Designing a minibinder against Csm2

The target is the CRISPR system Cms protein Csm2 from Succinivibrio, possibly a single domain of it.

Target sequence: MAPNNYHNKGNYSQNRNDNSNRGFQNNKNGFAPKTVQSVPYKQLSDLNYVDTAEEVVKTLERDNKDKIKLTTSQIRNLLAMTSEILNKINSSKSAEETNPEISPAIVQYLNSFKIRSVYECGRTPSVKDFINKAHILEHLKEIKTMNDCELFCHYMEALVAYHRYQGGKD

Starting binder sequence: QEFSVEELAAIQEMLDRIVELMSNDNDDDFESFLKSNKGSPAFQFIMKHIEQFAKEDADDDDYDPDQFFRSLIRVYRSQ

Predicted starting complex, target first:
């Protein structure tokens, strides 16, 4: 059985402040919280996506020299597709509709992005780690409106920004 | 290519099925899936993209796709 994220509401706010370096004492606990290594899925919002991206990047796999394994070049094509989608959103906006459902044209770009994500997961273990921890496939399934899609694209941008801030290599 | 709403939904469903098969790691289910679906437009659209990505990566020294993708591409190309 893989380590399981269980939800204990009392531990989140208190343990996150001092939980950066407790692995040796807690890894043999019969009731060991493993959620320190991943961020639980939650729906993105304008208020949370930047902080969510920061927390995800903090959980990415590191090598034995404490360097993030993922490089920006390993997700370059996903980032280029994110930029294309955002451009299509901006060119498709109508003054008469504030938050329409995504158009068939946008769905086609999202399908291509999803195909690339699946391909990259099978090719590159560090990209698989990133896709899983950032919940990319789950977030893609929840995109229904143009605002949802735009928020997803900004989440991708925030992930890259924090990757660089945390010392990630290109 | 322009796709109808129905065709786009079929592509999304096919992608979900492929993701499930990647997690399943069952060769018999994989072969049955490929035989049943290799003529469908949704599957061909997906594999056309995956084959394009694999061609772009073919001269990359670090390219080492897992068994599932090797089998998927091989069956697609045998068509």
């Amino acid at each position: 059985m893989a380590p399981n994220n269980y939800h204990n509401k009392g531990n989140y706010s208190q343990n996150r402040n001092d939980n950066s370096n407790r692995g040796f004492q807690n890894n043999k606990n019969g009731f060991a919280p493993k959620t320190v290594q991943s961020v639980p899925y939650k729906q993105l919002s304008d208020l949370n996506y930047v902080d969510t991206a920061e927390e995800v990047v903090k959980t990415l796999e590191r090598d034995n020299k404490d360097k993030i394994k993922l490089t920006t070049s390993q997700i370059r094509n996903l980032l280029a597709m994110t930029s294309e989608i955002l451009n299509k959103i901006n060119s498709s906006k109508s003054a008469e509709e504030t938050n329409p459902e995504i158009s068939p044209a946008i769905v086609q770009y999202l399908n291509s992005f999803k195909i690339r994500s699946v391909y990259e997961c099978g090719r590159t273990p560090s990209v698989k780690d990133f896709i899983n921890k950032a919940h990319i496939l789950e977030h893609l399934k929840e995109i229904k409106t143009m605002n949802d899609c735009e928020l997803f694209c900004h989440y991708m941008e925030a992930l890259v920004a924090y990757h660089r801030y945390q010392g990630g290599k290109d | 290519q322009e796709f109808s709403v129905e065709e786009l939904a079929a592509i999304q469903e096919m992608l979900d099925r492929i993701v499930e098969l990647m997690s399943n790691d069952n060769d018999d289910d994989f072969e049955s899936f490929l035989k049943s679906n290799k003529g469908s437009p949704a599957f061909q659209f997906i594999m056309k993209h995956i084959e394009q990505f694999a061609k772009e990566d073919a001269d990359d020294d670090d390219y080492d796709p897992d068994q599932f993708f090797r089998s998927l591409i091989r069956v697609y190309r045998s068509q």

Every structure and binding outcome described here is computed rather than measured.

1. What do M to I at position 22 and P to K at position 65 do to the starting binder, our first reference? Its M22 rests on target V118, and P65 grazes target G122. Result: Predicted binding is about the same, so the reference stays. I22 only brushes V118, K65 finds no lasting partner, and binder Y63 leaves target R123, suggesting that these contacts are dispensable here.

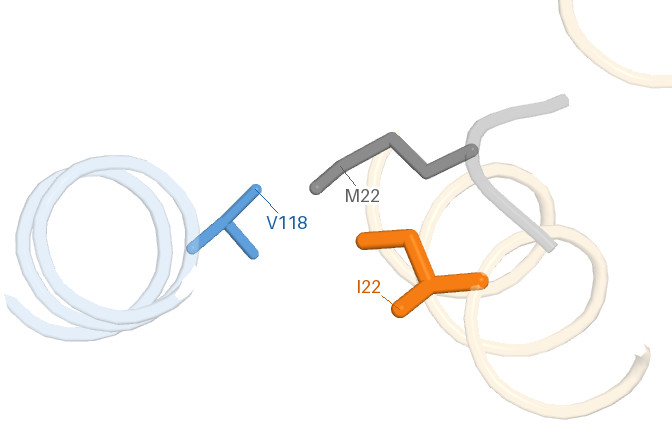
M to I at position 22 beside target V118, with old side chains gray, new ones orange and target residues blue in the close-ups. Only one of the repeated predictions is pictured each time, with dashes for its possible hydrogen bonds; the description keeps to bonds found in a majority of the models.

2. What about L to F at position 8 with D to E at position 57? Binder L8 lies against target P104, V107 and Q108, while D57 hydrogen-bonds to target Y119 and forms a salt bridge with R123. Result: Predicted binding hardly changes, and neither substitution is kept. F8 meets target V107 and N111. E57 keeps the bridge but loses the hydrogen bond and approaches the like-charged target E120. New contacts elsewhere, including binder V19 on target V118, may compensate.

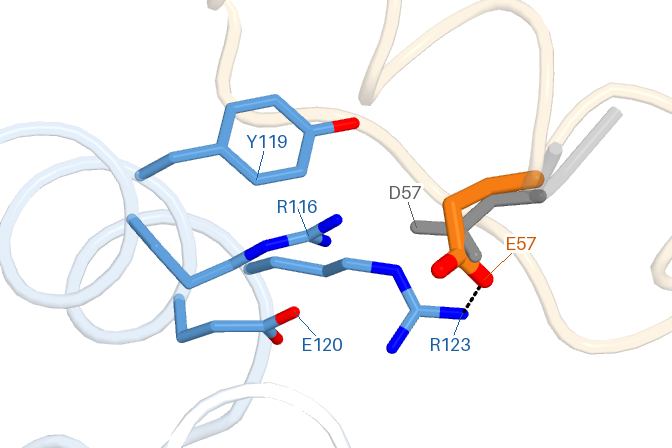
D to E at position 57, with target R116, Y119, E120 and R123.

3. How does L to Y at position 15 fare with D to Y at position 57? Binder L15, in the first helix, sits against target K114 and I115; D57, in the third, engages target Y119 and R123. Result: The variant is predicted to bind much more weakly and has no reliable pose. Crowding at 15 or the loss of charge at 57 could be responsible.

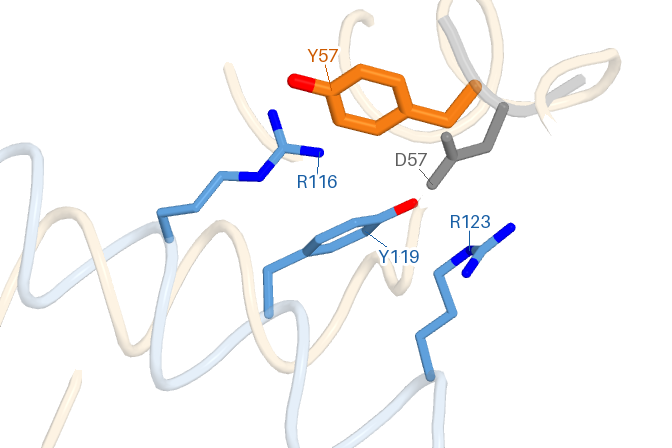
D to Y at position 57, overlaid on the reference pose, with target R116, Y119 and R123.

4. What follows from L to F at position 15 and F to L at position 45? Both original residues touch target I115, and L15 also meets K114. Result: This pair is predicted to bind more weakly, with an uncertain placement. Exchanging the side chains preserves their hydrophobic character, so shape probably matters around I115.

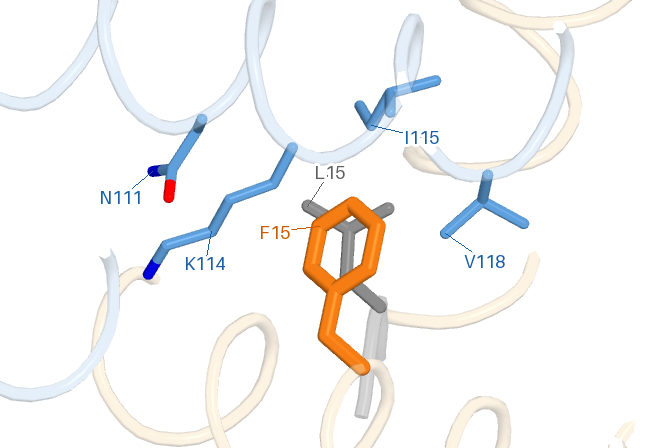
L to F at position 15, with target N111, K114, I115 and V118.

5. What happens with D to N at position 57 and D to E at position 60? Both binder aspartates form salt bridges with target R123. Result: Much weaker binding is predicted, and no dependable pose emerges. Since glutamate was tolerated at 57, neutralizing that position is a plausible cause, though the longer side chain at 60 may contribute.

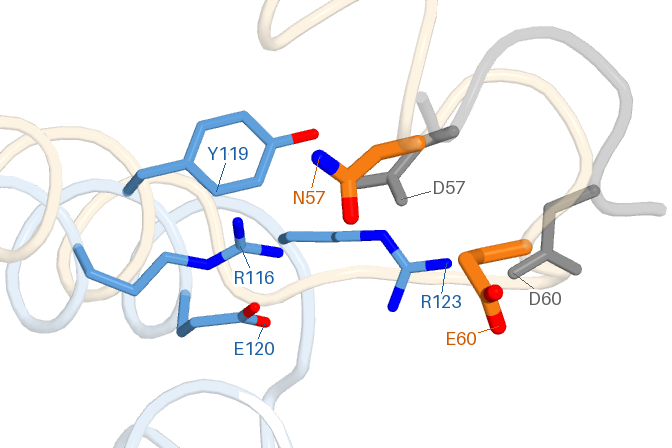
D to N at position 57 and D to E at position 60, overlaid on the reference pose, with target R116, Y119, E120 and R123.

6. What is the effect of F to S at position 3 and I to V at position 50? Binder F3 leans on target Q108, and I50 on target I115. Result: Predicted binding stays level, and the reference is unchanged. S3 has no persistent contact, binder L8 loses Q108, and V50 meets target Y119. Packing on Q108 seems optional, and the smaller valine still finds a hydrophobic surface.

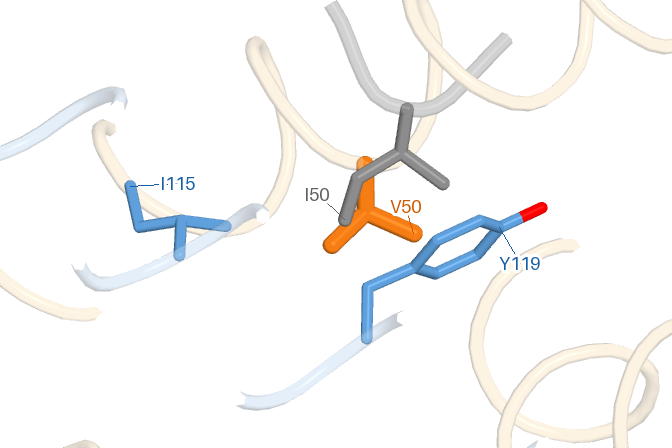
I to V at position 50, with target I115 and Y119.

7. How about Q to M at position 12 with Y to D at position 63? Binder Q12 skims target V107 and N111, while the loop residue Y63 lies against target R123. Result: There is no appreciable change in predicted binding, and both are set aside. M12 packs against target N111 and K114, and binder V19 reaches target V118. D63 forms a salt bridge with R123, perhaps a fair trade for the ring's packing.

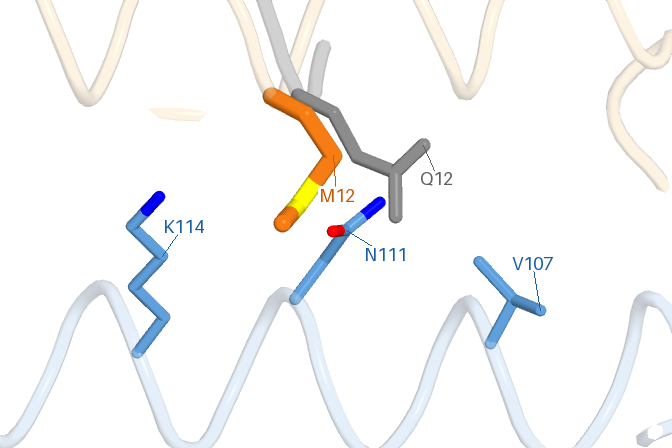
Q to M at position 12, with target V107, N111 and K114.

8. What comes of E to Y at position 2 and D to G at position 64? Both are in binder loops, where E2 has no regular partner and D64 only grazes target R123. Result: The variant is predicted to bind more tightly and becomes the reference. Y2 and G64 engage the target no more than their predecessors, though binder P65 now touches target Y119. The contacts leave the gain largely unexplained; glycine may let the acidic loop settle differently.

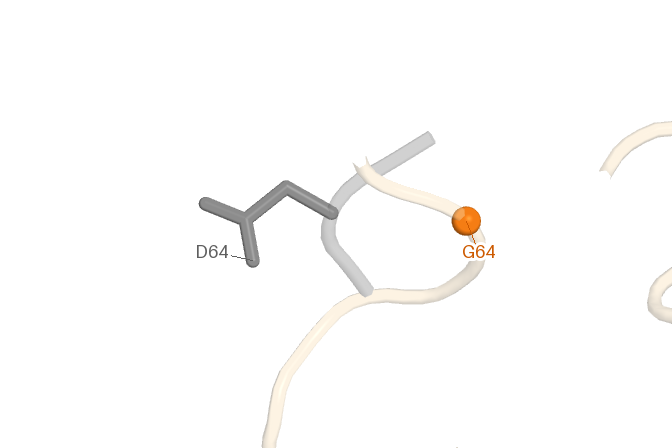
D to G at position 64, with the earlier binder overlaid on the variant's pose and no target residue near enough to draw.

9. What do I to L at position 11 and S to E at position 23 bring? In the binder's first helix, I11 rests on target N111 and S23 makes no sustained contact. Result: Tighter binding is predicted, and both substitutions carry forward. L11 stays on N111, while E23 forms a salt bridge with target K128. The pose moves: binder Q12 reaches target K141, L8 leaves target P104 and Q108, and D16 loses its bridge to target K114. The new charge pair may help, but its effect cannot be separated from these other changes.

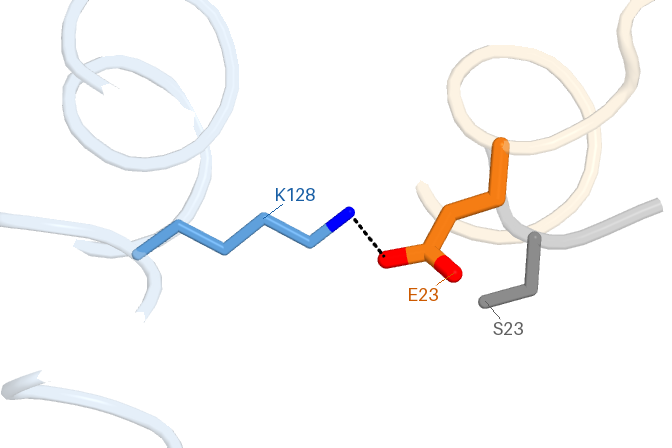
S to E at position 23, with target K128.

10. What if F to E at position 53 accompanies A to F at position 54? Binder F53 spans target I115, R116 and Y119, and A54 lightly touches Y119. Result: This variant is predicted to bind far more weakly, with no trustworthy pose. A charge on a hydrophobic patch is probably costly, and a large ring may not fit at 54.

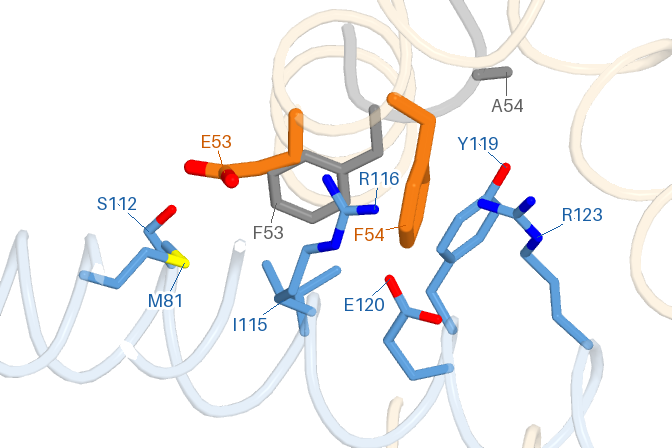
F to E at position 53 and A to F at position 54, overlaid on the reference pose, with target residues including I115, R116 and Y119.

11. How does L to F at position 15 combine with A to G at position 54? Binder L15 now contacts target K114, I115 and V118, while A54 sits at the edge of target Y119. Result: The combination is predicted to bind much more weakly and cannot be placed with confidence. The ring may crowd the site, and glycine may loosen the third helix.

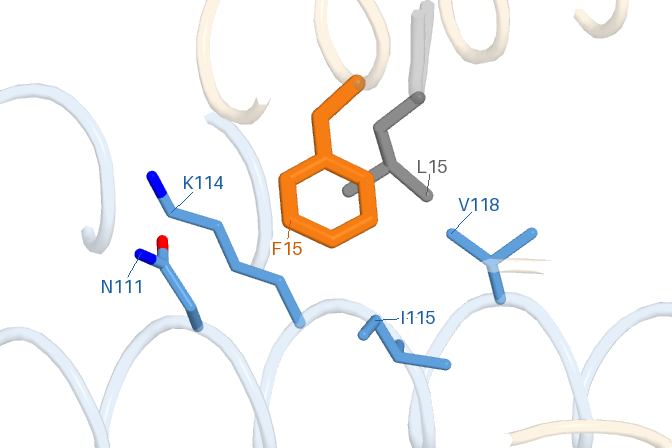
L to F at position 15, with target N111, K114, I115 and V118.

12. What about I to L at position 46 and Y to F at position 63? Binder I46 touches target I115, and Y63 lies against target R123. Result: Although both substitutions are conservative, much weaker binding is predicted. L46 still meets I115, and F63 packs against target E120 and R123. These contacts do not account for the drop.

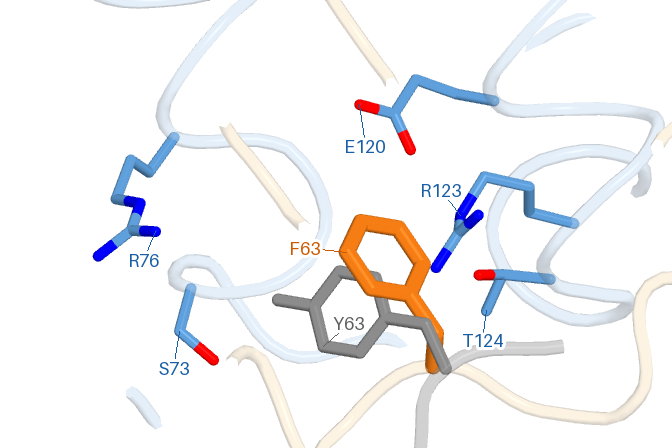
Y to F at position 63, with target S73, R76, E120, R123 and T124.

13. What happens when L to F at position 15 joins F to L at position 69? Binder L15 covers target K114, I115 and V118; F69, in the fourth helix, covers target V118 and Y119. Result: The prediction is for far weaker binding, in a shifted pose. F15 keeps K114 and I115, and L69 meets target Y119 and G122, but both lose V118, as does binder V19. Uncovering this hydrophobic residue may explain the decline.

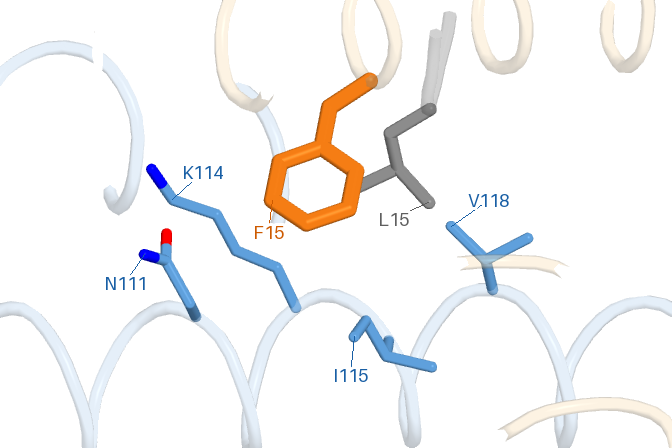
L to F at position 15, with target N111, K114, I115 and V118.

14. How do L to Y at position 15 and M to N at position 22 fare? Binder L15 sits among target K114, I115 and V118, and M22 now rests on target G122. Result: They are predicted to bind much more weakly, without a convincing pose. Every variant with a ring at 15 has lost ground, suggesting limited room, although each carried another substitution, here a polar one at a packing position.

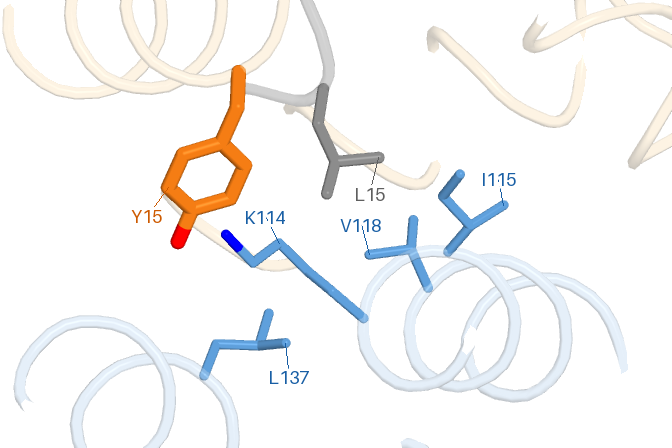
L to Y at position 15, with target K114, I115, V118 and L137.

15. What follows from Q to D at position 12 and V to L at position 19? Binder Q12 hydrogen-bonds to target K114 and touches K141, while V19 contacts target V118. Result: Predicted to bind more tightly, this variant becomes the reference. D12 forms a salt bridge with K114 and stays against K141, and L19 remains on V118. A better charge match, fuller packing or both may outweigh the bridge lost between binder E56 and target R116.

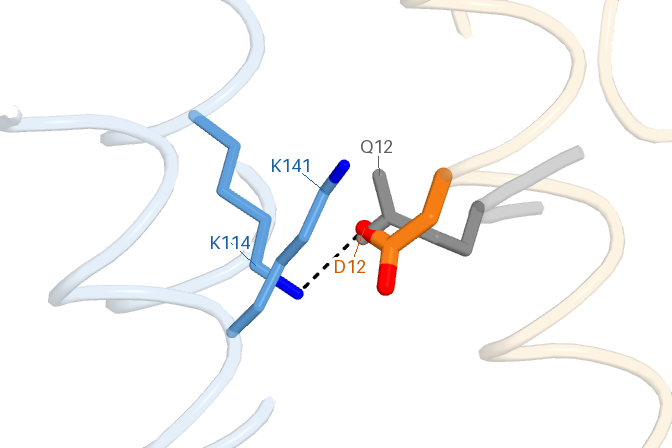
Q to D at position 12, with target K114 and K141.

16. What is the effect of D to E at position 12 and D to F at position 60? Binder D12 pairs with target K114, and D60 now pairs with target R76. Result: Much weaker binding is predicted. E12 retains its bridge, but F60 merely brushes target R123, and binder D62 also loses R76. Binder L15 and I50 come off target K114 and I115, respectively. Losing the R76 bridges is a likely cause, though the longer E12 could disturb nearby packing.

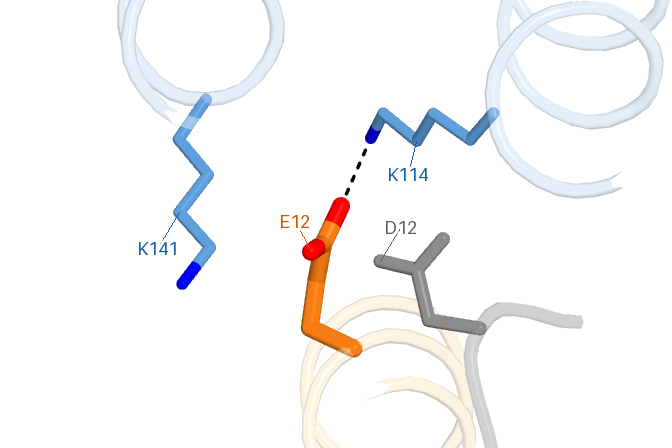
D to E at position 12, with target K114 and K141.

17. What comes of Y to P at position 63 and P to D at position 65? Binder Y63 lies against target Q74, E120 and R123, which P65 just grazes. Result: Predicted binding is essentially unchanged, so the reference stands. P63 scarcely reaches R123, and binder D62 loses target R76. New backbone hydrogen bonds from binder D65 and D66 to R123 may make up the difference.

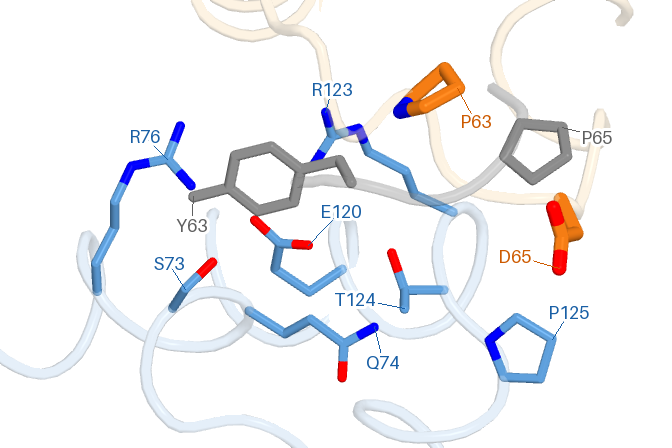
Y to P at position 63 and P to D at position 65, with nearby target residues including Q74, R76, E120 and R123.

The best design overall is variant 15, which combines the substitutions from variants 8, 9 and 15. It is predicted to bind far more tightly than the starting binder, with a confidently modelled interface.

Final binder sequence: QYFSVEELAALDEMLDRILELMENDNDDDFESFLKSNKGSPAFQFIMKHIEQFAKEDADDDDYGPDQFFRSLIRVYRSQ

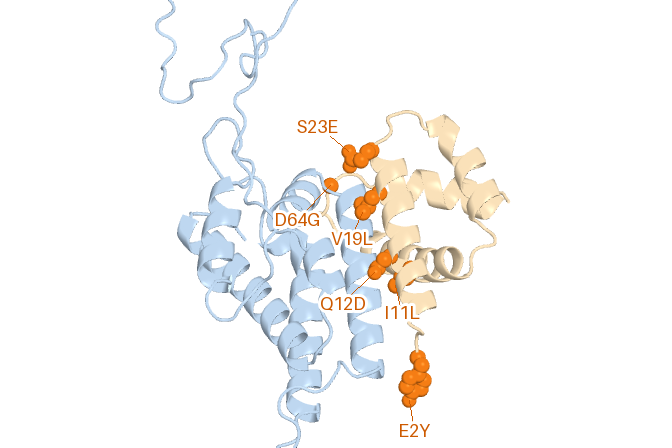
The whole final complex, with the target pale blue, the binder pale orange and side chains that differ from the start as orange spheres.

What does this target want from a binder? The predictions favor close hydrophobic packing over target I115, V118 and Y119. Binder L15, F45, I46, H49, I50 and F53 surround I115; L15, L19 and F69 cover V118; and I50, F53, A54 and F69 meet Y119. Leucine appears to suit 15 and 19, phenylalanine 53 and 69, and alanine 54.

Around that patch, the predictions favor acidic side chains facing the target's positive charges: binder D12 with target K114, D16 with K141, E23 with K128, D57 with R116 and R123, and D60 and D62 with R76. Binder positions 3, 8 and 65 appear more forgiving.

The predictions argue against rings at 15, a charge at 53, removing the acid at 57 or 60, and uncovering target V118. Even conservative changes around target I115 deserve caution. Because substitutions always came in pairs, each preference for a single position remains an inference.